The target is a Paenibacillaceae protein containing a mannosyl-glycoprotein endo-beta-N-acetylglucosamidase-like domain. The site on it combines helices bearing tyrosines and charged side chains with two loops, one rich in glycine and methionine, the other in asparagine and proline.

The target sequence, which may be one domain of the protein: MGRTSPKSNVGKVVGPTLPKGAVSGANLNKTLSGALKGQGNAFVSAGQKYGIDPALLAAIAIHETGNGSSSAAKNKNNVGGMMGKNGLMTFSSLQDGIDKMASNLKRNYIDKGLTTIEQIQKKYAPVGASNDPNNLNSNWINGVSKYYKMLS

The starting design, a 68-residue minibinder: MEFSRREFLNAYEELAPKKLRKKFAKNSDGILEEFFEKVKDEFDEDDEENEEEILSKLIKKFIKSLLQ

Predicted starting complex, target first:
Amino acid sequence: MGRTSPKSNVGKVVGPTLPKGAVSGANLNKTLSGALKGQGNAFVSAGQKYGIDPALLAAIAIHETGNGSSSAAKNKNNVGGMMGKNGLMTFSSLQDGIDKMASNLKRNYIDKGLTTIEQIQKKYAPVGASNDPNNLNSNWINGVSKYYKMLS
Amino acid sequence: MEFSRREFLNAYEELAPKKLRKKFAKNSDGILEEFFEKVKDEFDEDDEENEEEILSKLIKKFIKSLLQ
């Protein structure tokens, strides 16, 4: 503790430095709407299960679903755009959809050593030199960062 | 194996020529359906340790089929 610059831990969303109880389901519920309404504890549960800041999980779900307004959120319980063998996955409950999104982040980002929101964003939504005029990755970074700040 | 729609988009944008990327932007759901139809028999987890490499391989095969 204290030996590294506080800047090196900015945006850390995993590991033993996560503040316990800093993000509650009740606090998340202040922002969650649509199909996500009232589901703050599902994000807390997934965060505890996978070692991920629940505020990050909720921020991603809010951005990906238009805060619960998307058809995938309403009809498939799919909050992370998760796809499997048959396309967009359908989950039995919103908890299951949130868990699947969290599992993907754990396997493909956190387990690969990407432990800050900045590191995860660089891989998950790369802003490259490509000629992509729709700025989908910049919009993801901005939206997720906005909601993460609001929720944490 | 599993991936998000965004992970597909990132890999597709890296690998596809500009014309195919523009076509995808106009009808992303339809093209995703075509992708899964073309690769569904190869869409399993045999020997796979890296979902990113598997996805890249499948997208390359899909692109080749579109350019035929």

Binder residues 2 to 10 form most of the starting interface, reaching target residues E64, M83, Y124 and N137, among others. Farther along, the binder's L32, F36 and F43 cover the target loop from M83 to G87, while its E51 and E52 pair with positive charges. Apart from E64, every target residue named here is numbered 80 or higher, and all mutations are in the binder.

All structures and binding effects are computed estimates that no experiment has checked.

The first mutant combines E2F, E13N and I54L. Only E2 has steady target contacts, including salt bridges with K100 and R107. The set is likely an improvement, and it becomes the parent sequence. F2 lies against M82, K100, N104 and R107, N13 reaches N131 and P133, and L54 stays off the target. The added packing may outweigh the lost salt bridges.

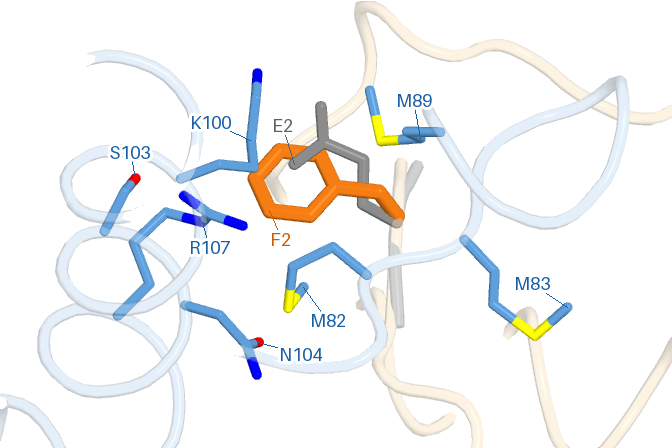
E2F, with the old side chain in gray, the new one in orange, and target residues including M82, K100 and R107 in blue. Dashes in these pictures mark polar contacts in a single prediction; the text counts only contacts that most of the models share.

Next come R5K, N10D and E48S. In the first helix, R5 bonds to G81 through its backbone and N10 hydrogen-bonds to Y124 and N137; loop residue E48 pairs with R107. This mutant is predicted to be a far worse binder than the parent sequence, with no reliable placement on the target. One suspect is D10, which cannot donate a hydrogen bond as asparagine can.

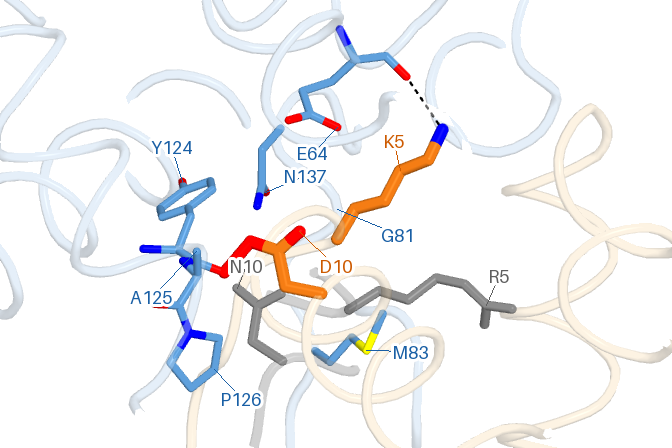
N10D and R5K near target residues G81, M83, Y124 and N137.

F3D, S4R, F36Y and F43L alter three phenylalanines along the M83 loop and a serine bonded to Y124. With these mutations, predicted binding weakens sharply, and no convincing complex forms. Aspartate beside a methionine, or bulky arginine in place of serine, could each be responsible.

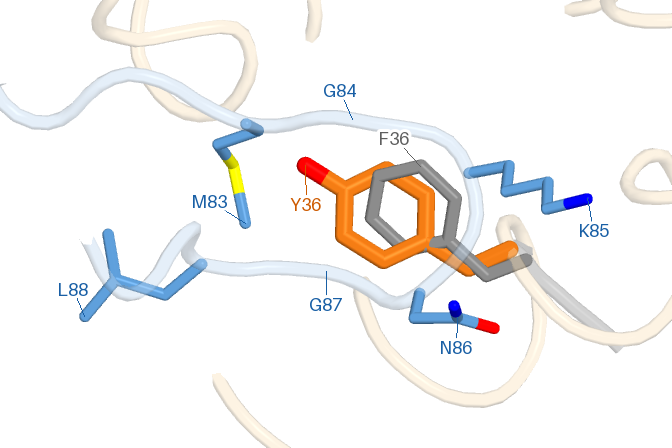
F36Y, overlaid on the parent's pose, beside target residues M83, K85 and G87.

F2G, E7Q and E48S remove the ring beside K100, the carboxylate bonded to N104 and Y109, and a charge paired with R107. Together they are likely a large setback. G2 offers only a backbone bond to N104, Q7 keeps Y109 but loses N104, and S48 just grazes R107. Losses of both packing and polar contacts probably contribute.

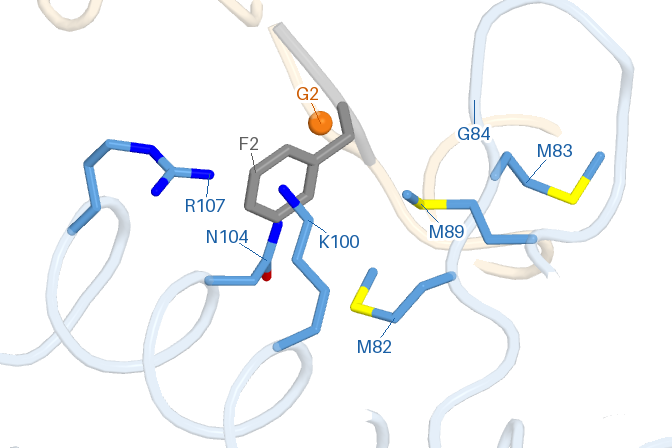
F2G among target residues M82, K100, N104 and R107.

M1L changes a terminal residue with no steady contact, and L9K changes a helix residue resting on L136. The mutant is predicted to bind better than the parent sequence and takes its place. L1 brushes M83 and G84, K9 hydrogen-bonds to N137, and F2 shifts toward G84 and M89. Either the new bond or the resettled N-terminus might explain the gain.

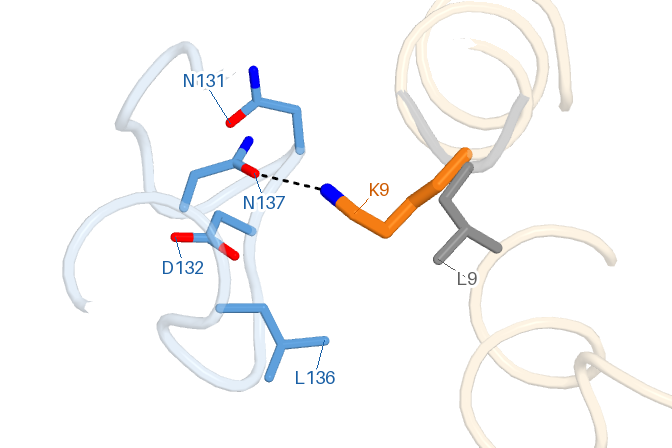
L9K beside target residues L136 and N137.

F43V and E51D shorten two side chains: F43 sits against G84 and K85, while E51, in the fourth helix, binds R107 and N108. With this pair, modeled binding falls steeply. Neither replacement keeps a steady target contact, suggesting that both positions need their reach.

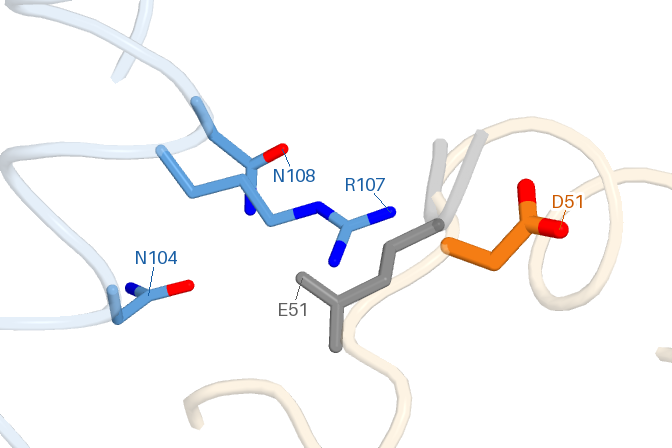
E51D with target residues N104, R107 and N108.

R5N, N10W, E48L and E52Q change residues that contact G81, Y124, R107 and K123, respectively. The combination is likely a major setback. N5 preserves the backbone bond, but W10 trades hydrogen bonds for packing, and the salt bridges from positions 48 and 52 vanish. Nonpolar contact seems a poor substitute for these polar pairings.

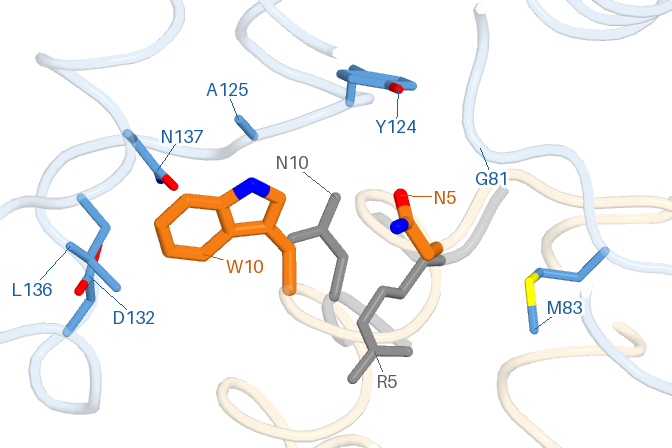
N10W and R5N near target residues G81, Y124 and N137.

Another mutant carries E7D, N10F, R21S and E45F. E7 and N10 hydrogen-bond around Y124, R21 skims S130, and E45 bonds to the backbone of K85. It is expected to bind far less well than the parent sequence, and its position on the target is uncertain. Shortening E7 and removing the N10 amide plausibly unseat the first helix.

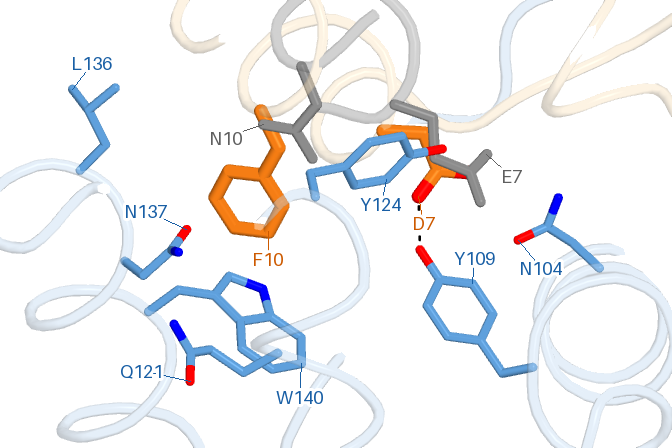
N10F and E7D near target residues N104, Y109, Y124 and N137.

S4T adds a methyl group to the serine bonded to Y124, and E48I replaces a partner of R107. With both, predicted binding weakens. T4 keeps its bond and touches G81 and M82, but neighboring R5 loses hold of G81 and M83, perhaps through crowding. I48 touches R107 without a salt bridge.

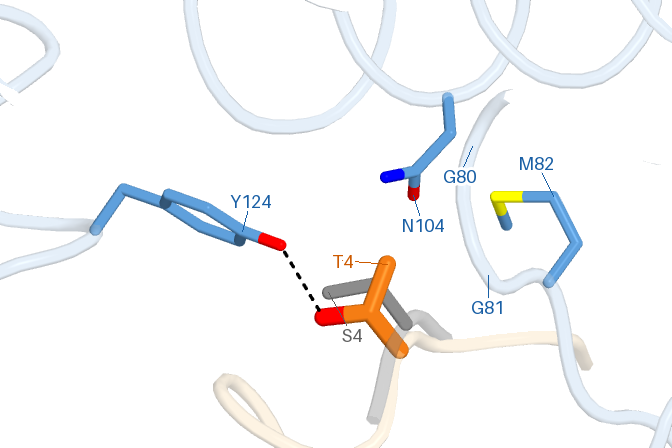
S4T beside target residues G81, M82 and Y124.

R5E, N13Y, E14A and E42D arrive together. R5 contacts G81 and M83, N13 now only grazes N131, and the two glutamates have no steady partners. This is likely an improvement, and all four enter the parent sequence. Y13 makes a backbone hydrogen bond with N131 and rests on P133, a plausible source of the gain, since aromatic rings pack well against proline. E5 keeps the G81 backbone bond despite its reversed charge, A14 brushes N131, and D42 remains out of contact.

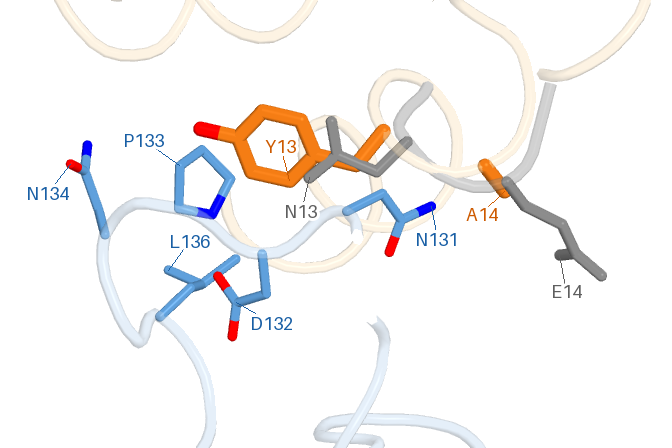
N13Y and E14A beside target residues N131, P133 and L136.

Y13M replaces that ring on P133, while L32Y and F36Y alter third-helix residues covering M83. The mutant is predicted to be a worse binder than the parent sequence. M13 loses the N131 hydrogen bond, Y32 stays on M83, and Y36 retains only K85, from which E45 lets go. The fit to both target loops appears looser.

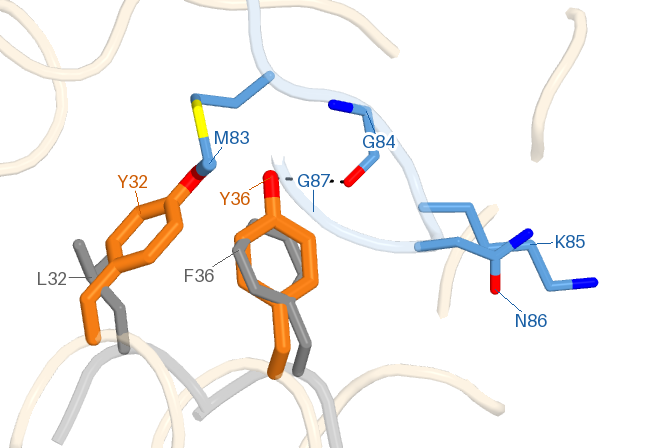
F36Y and L32Y along target residues M83 to G87.

S4T, F43V and E45D change the serine on Y124 and two loop residues holding K85. With them, computed binding drops substantially. T4 still bonds to Y124, but V43 loses G84, D45 hardly reaches K85, and E48 parts from R107. Shorter side chains may leave this binder loop poorly anchored.

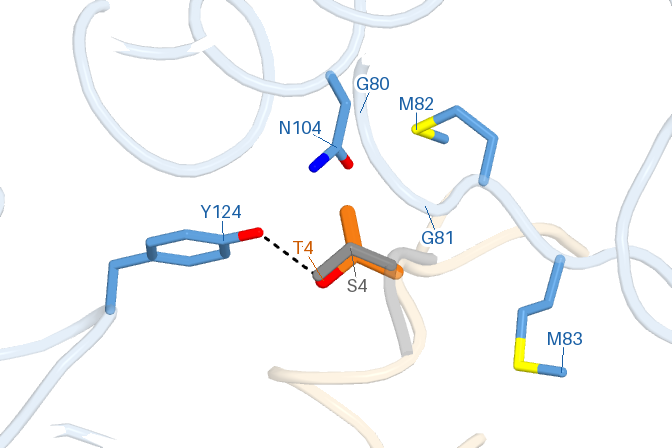
S4T among target residues G81, M82, M83 and Y124.

S4A, E7L and Y13N replace residues hydrogen-bonded to Y124, to N104 and Y109, and to N131, respectively. They are likely a severe setback. No dependable bound structure emerges, but alanine and leucine cannot make side-chain hydrogen bonds, which may be the problem.

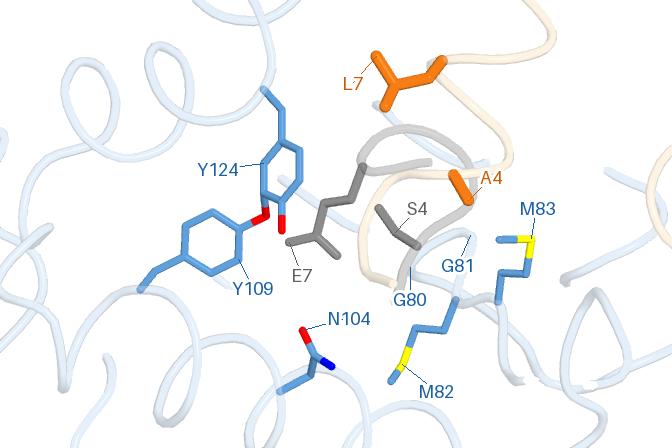
S4A and E7L near target residues N104, Y109 and Y124.

F2D, S4L and R6I rework the N-terminal stretch. F2 lies on G84 and M89, S4 bonds to Y124, and R6 pairs with the target's E64 while contacting Y124, L136, N137 and W140. The mutant is modeled as a much worse binder than the parent sequence. D2 gains salt bridges with K100 and R107, but L4 loses Y124 and I6 keeps only W140. Dismantling the arginine's network is probably costly.

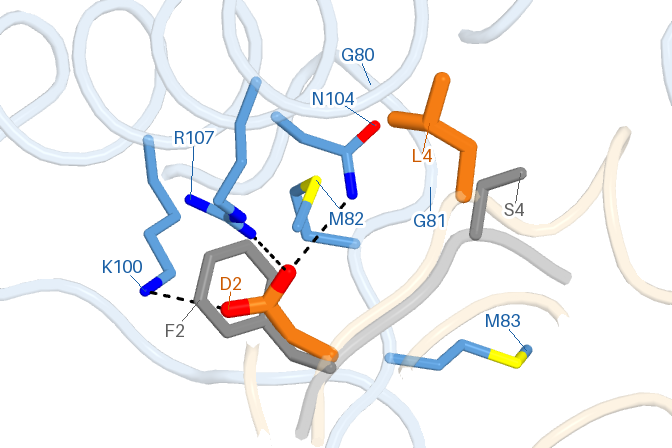
F2D and S4L with target residues M82, K100, N104 and R107.

F43V, E48F and E51D change the ring on G84 and K85 and both glutamates paired with R107. With this trio, expected binding weakens greatly. D51 manages a salt bridge this time but loses N108, F48 has only a backbone bond with R107, and V43 touches just K85. One surviving charge pair with R107 apparently cannot cover those losses.

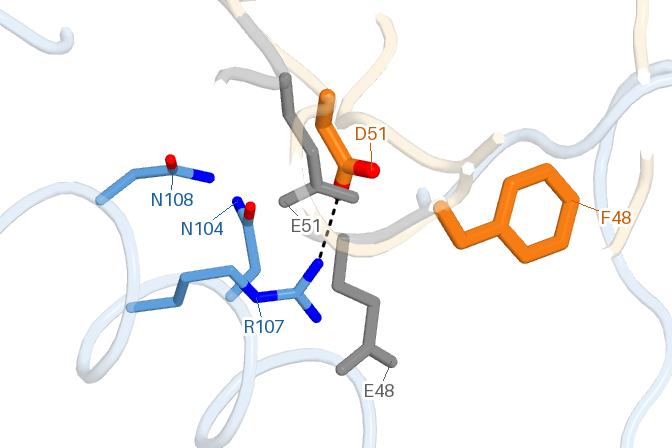
E51D and E48F beside target residues N104, R107 and N108.

F3M and F36D replace two rings that touch M83. The pair is likely a large setback. M3 preserves both the packing and the backbone bond, whereas D36 leaves M83 and K85, and binder residues F43, E45 and E48 lose contacts too. That points toward position 36, where a small charged group would make poor cover for a methionine.

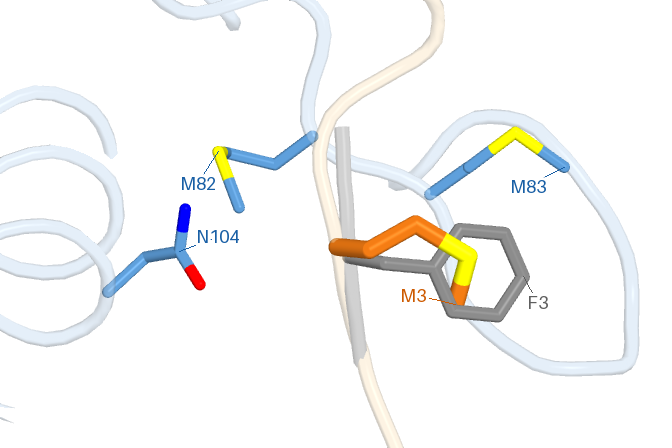
F3M beside target residues M82, M83 and N104.

E48H and E51N swap out the two glutamates facing R107. This mutant is predicted to bind less well than the parent sequence. H48 makes a backbone bond with R107 and N51 merely brushes N108, so the missing salt bridges are the likely cause.

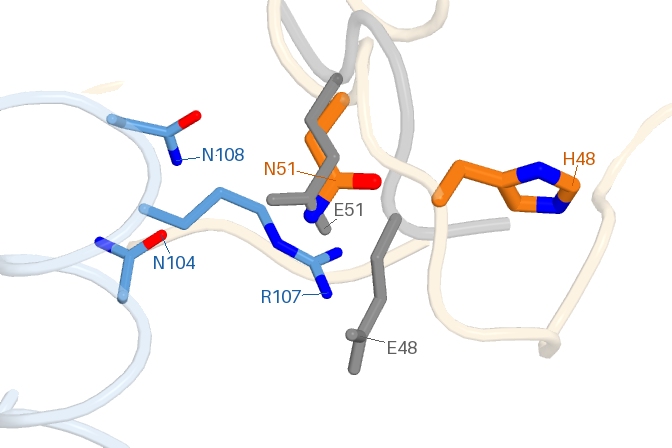
E51N and E48H near target residues N104, R107 and N108.

L32E, F36Y and E52Q alter two residues on M83 and the partner of K123. With these, predicted binding weakens markedly. Y36 keeps its packing and adds a bond to the backbone of G84, so its contacts do not explain the drop. Likelier causes are the charge E32 places against M83 and the lost K123 salt bridge.

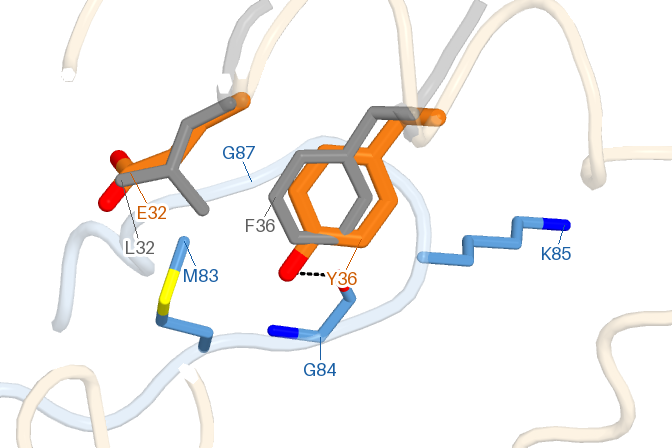
F36Y and L32E beside target residues M83, G84, K85 and G87.

The best design overall carries M1L, E2F, R5E, L9K, E13Y (by way of N13), E14A, E42D and I54L. It is predicted to bind far better than the starting design, with a confidently modeled interface.

Its sequence: LFFSEREFKNAYYALAPKKLRKKFAKNSDGILEEFFEKVKDDFDEDDEENEEELLSKLIKKFIKSLLQ

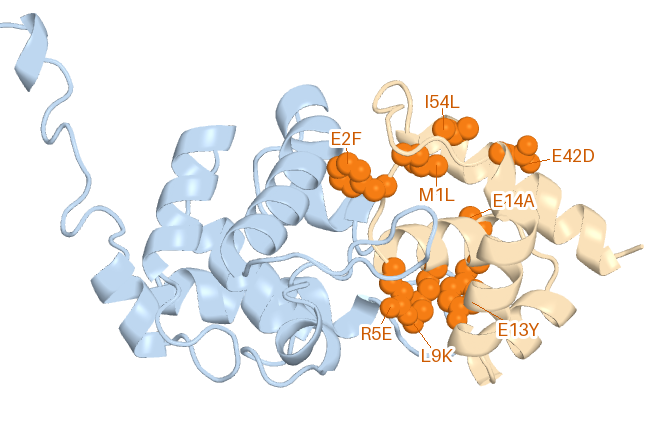
The final complex, with the target in pale blue, the binder in pale orange, and side chains that differ from the start as orange spheres.

Because mutations always came in groups, the preferences of single positions are inferences. At the center of the site, the predictions favor a precise polar set: small S4 against Y124, long R6 reaching the target's E64, E7 bonding to N104 and Y109, and the N10 amide bridging Y124 and N137. Positions 3 and 5 hold M83 and G81 through the backbone, and position 5 accommodates either charge.

Around that center, they favor hydrophobic F3, L32, F36 and F43 over the M83 loop, with aromatic rings at position 2 near M89 and position 13 on P133. Full-length glutamates suit position 45 beside K85, positions 48 and 51 beside R107, and position 52 beside K123. They argue against replacing the central hydrogen bonds with nonpolar bulk, putting charge at positions 32 or 36, shrinking F43, and shortening or neutralizing those glutamates.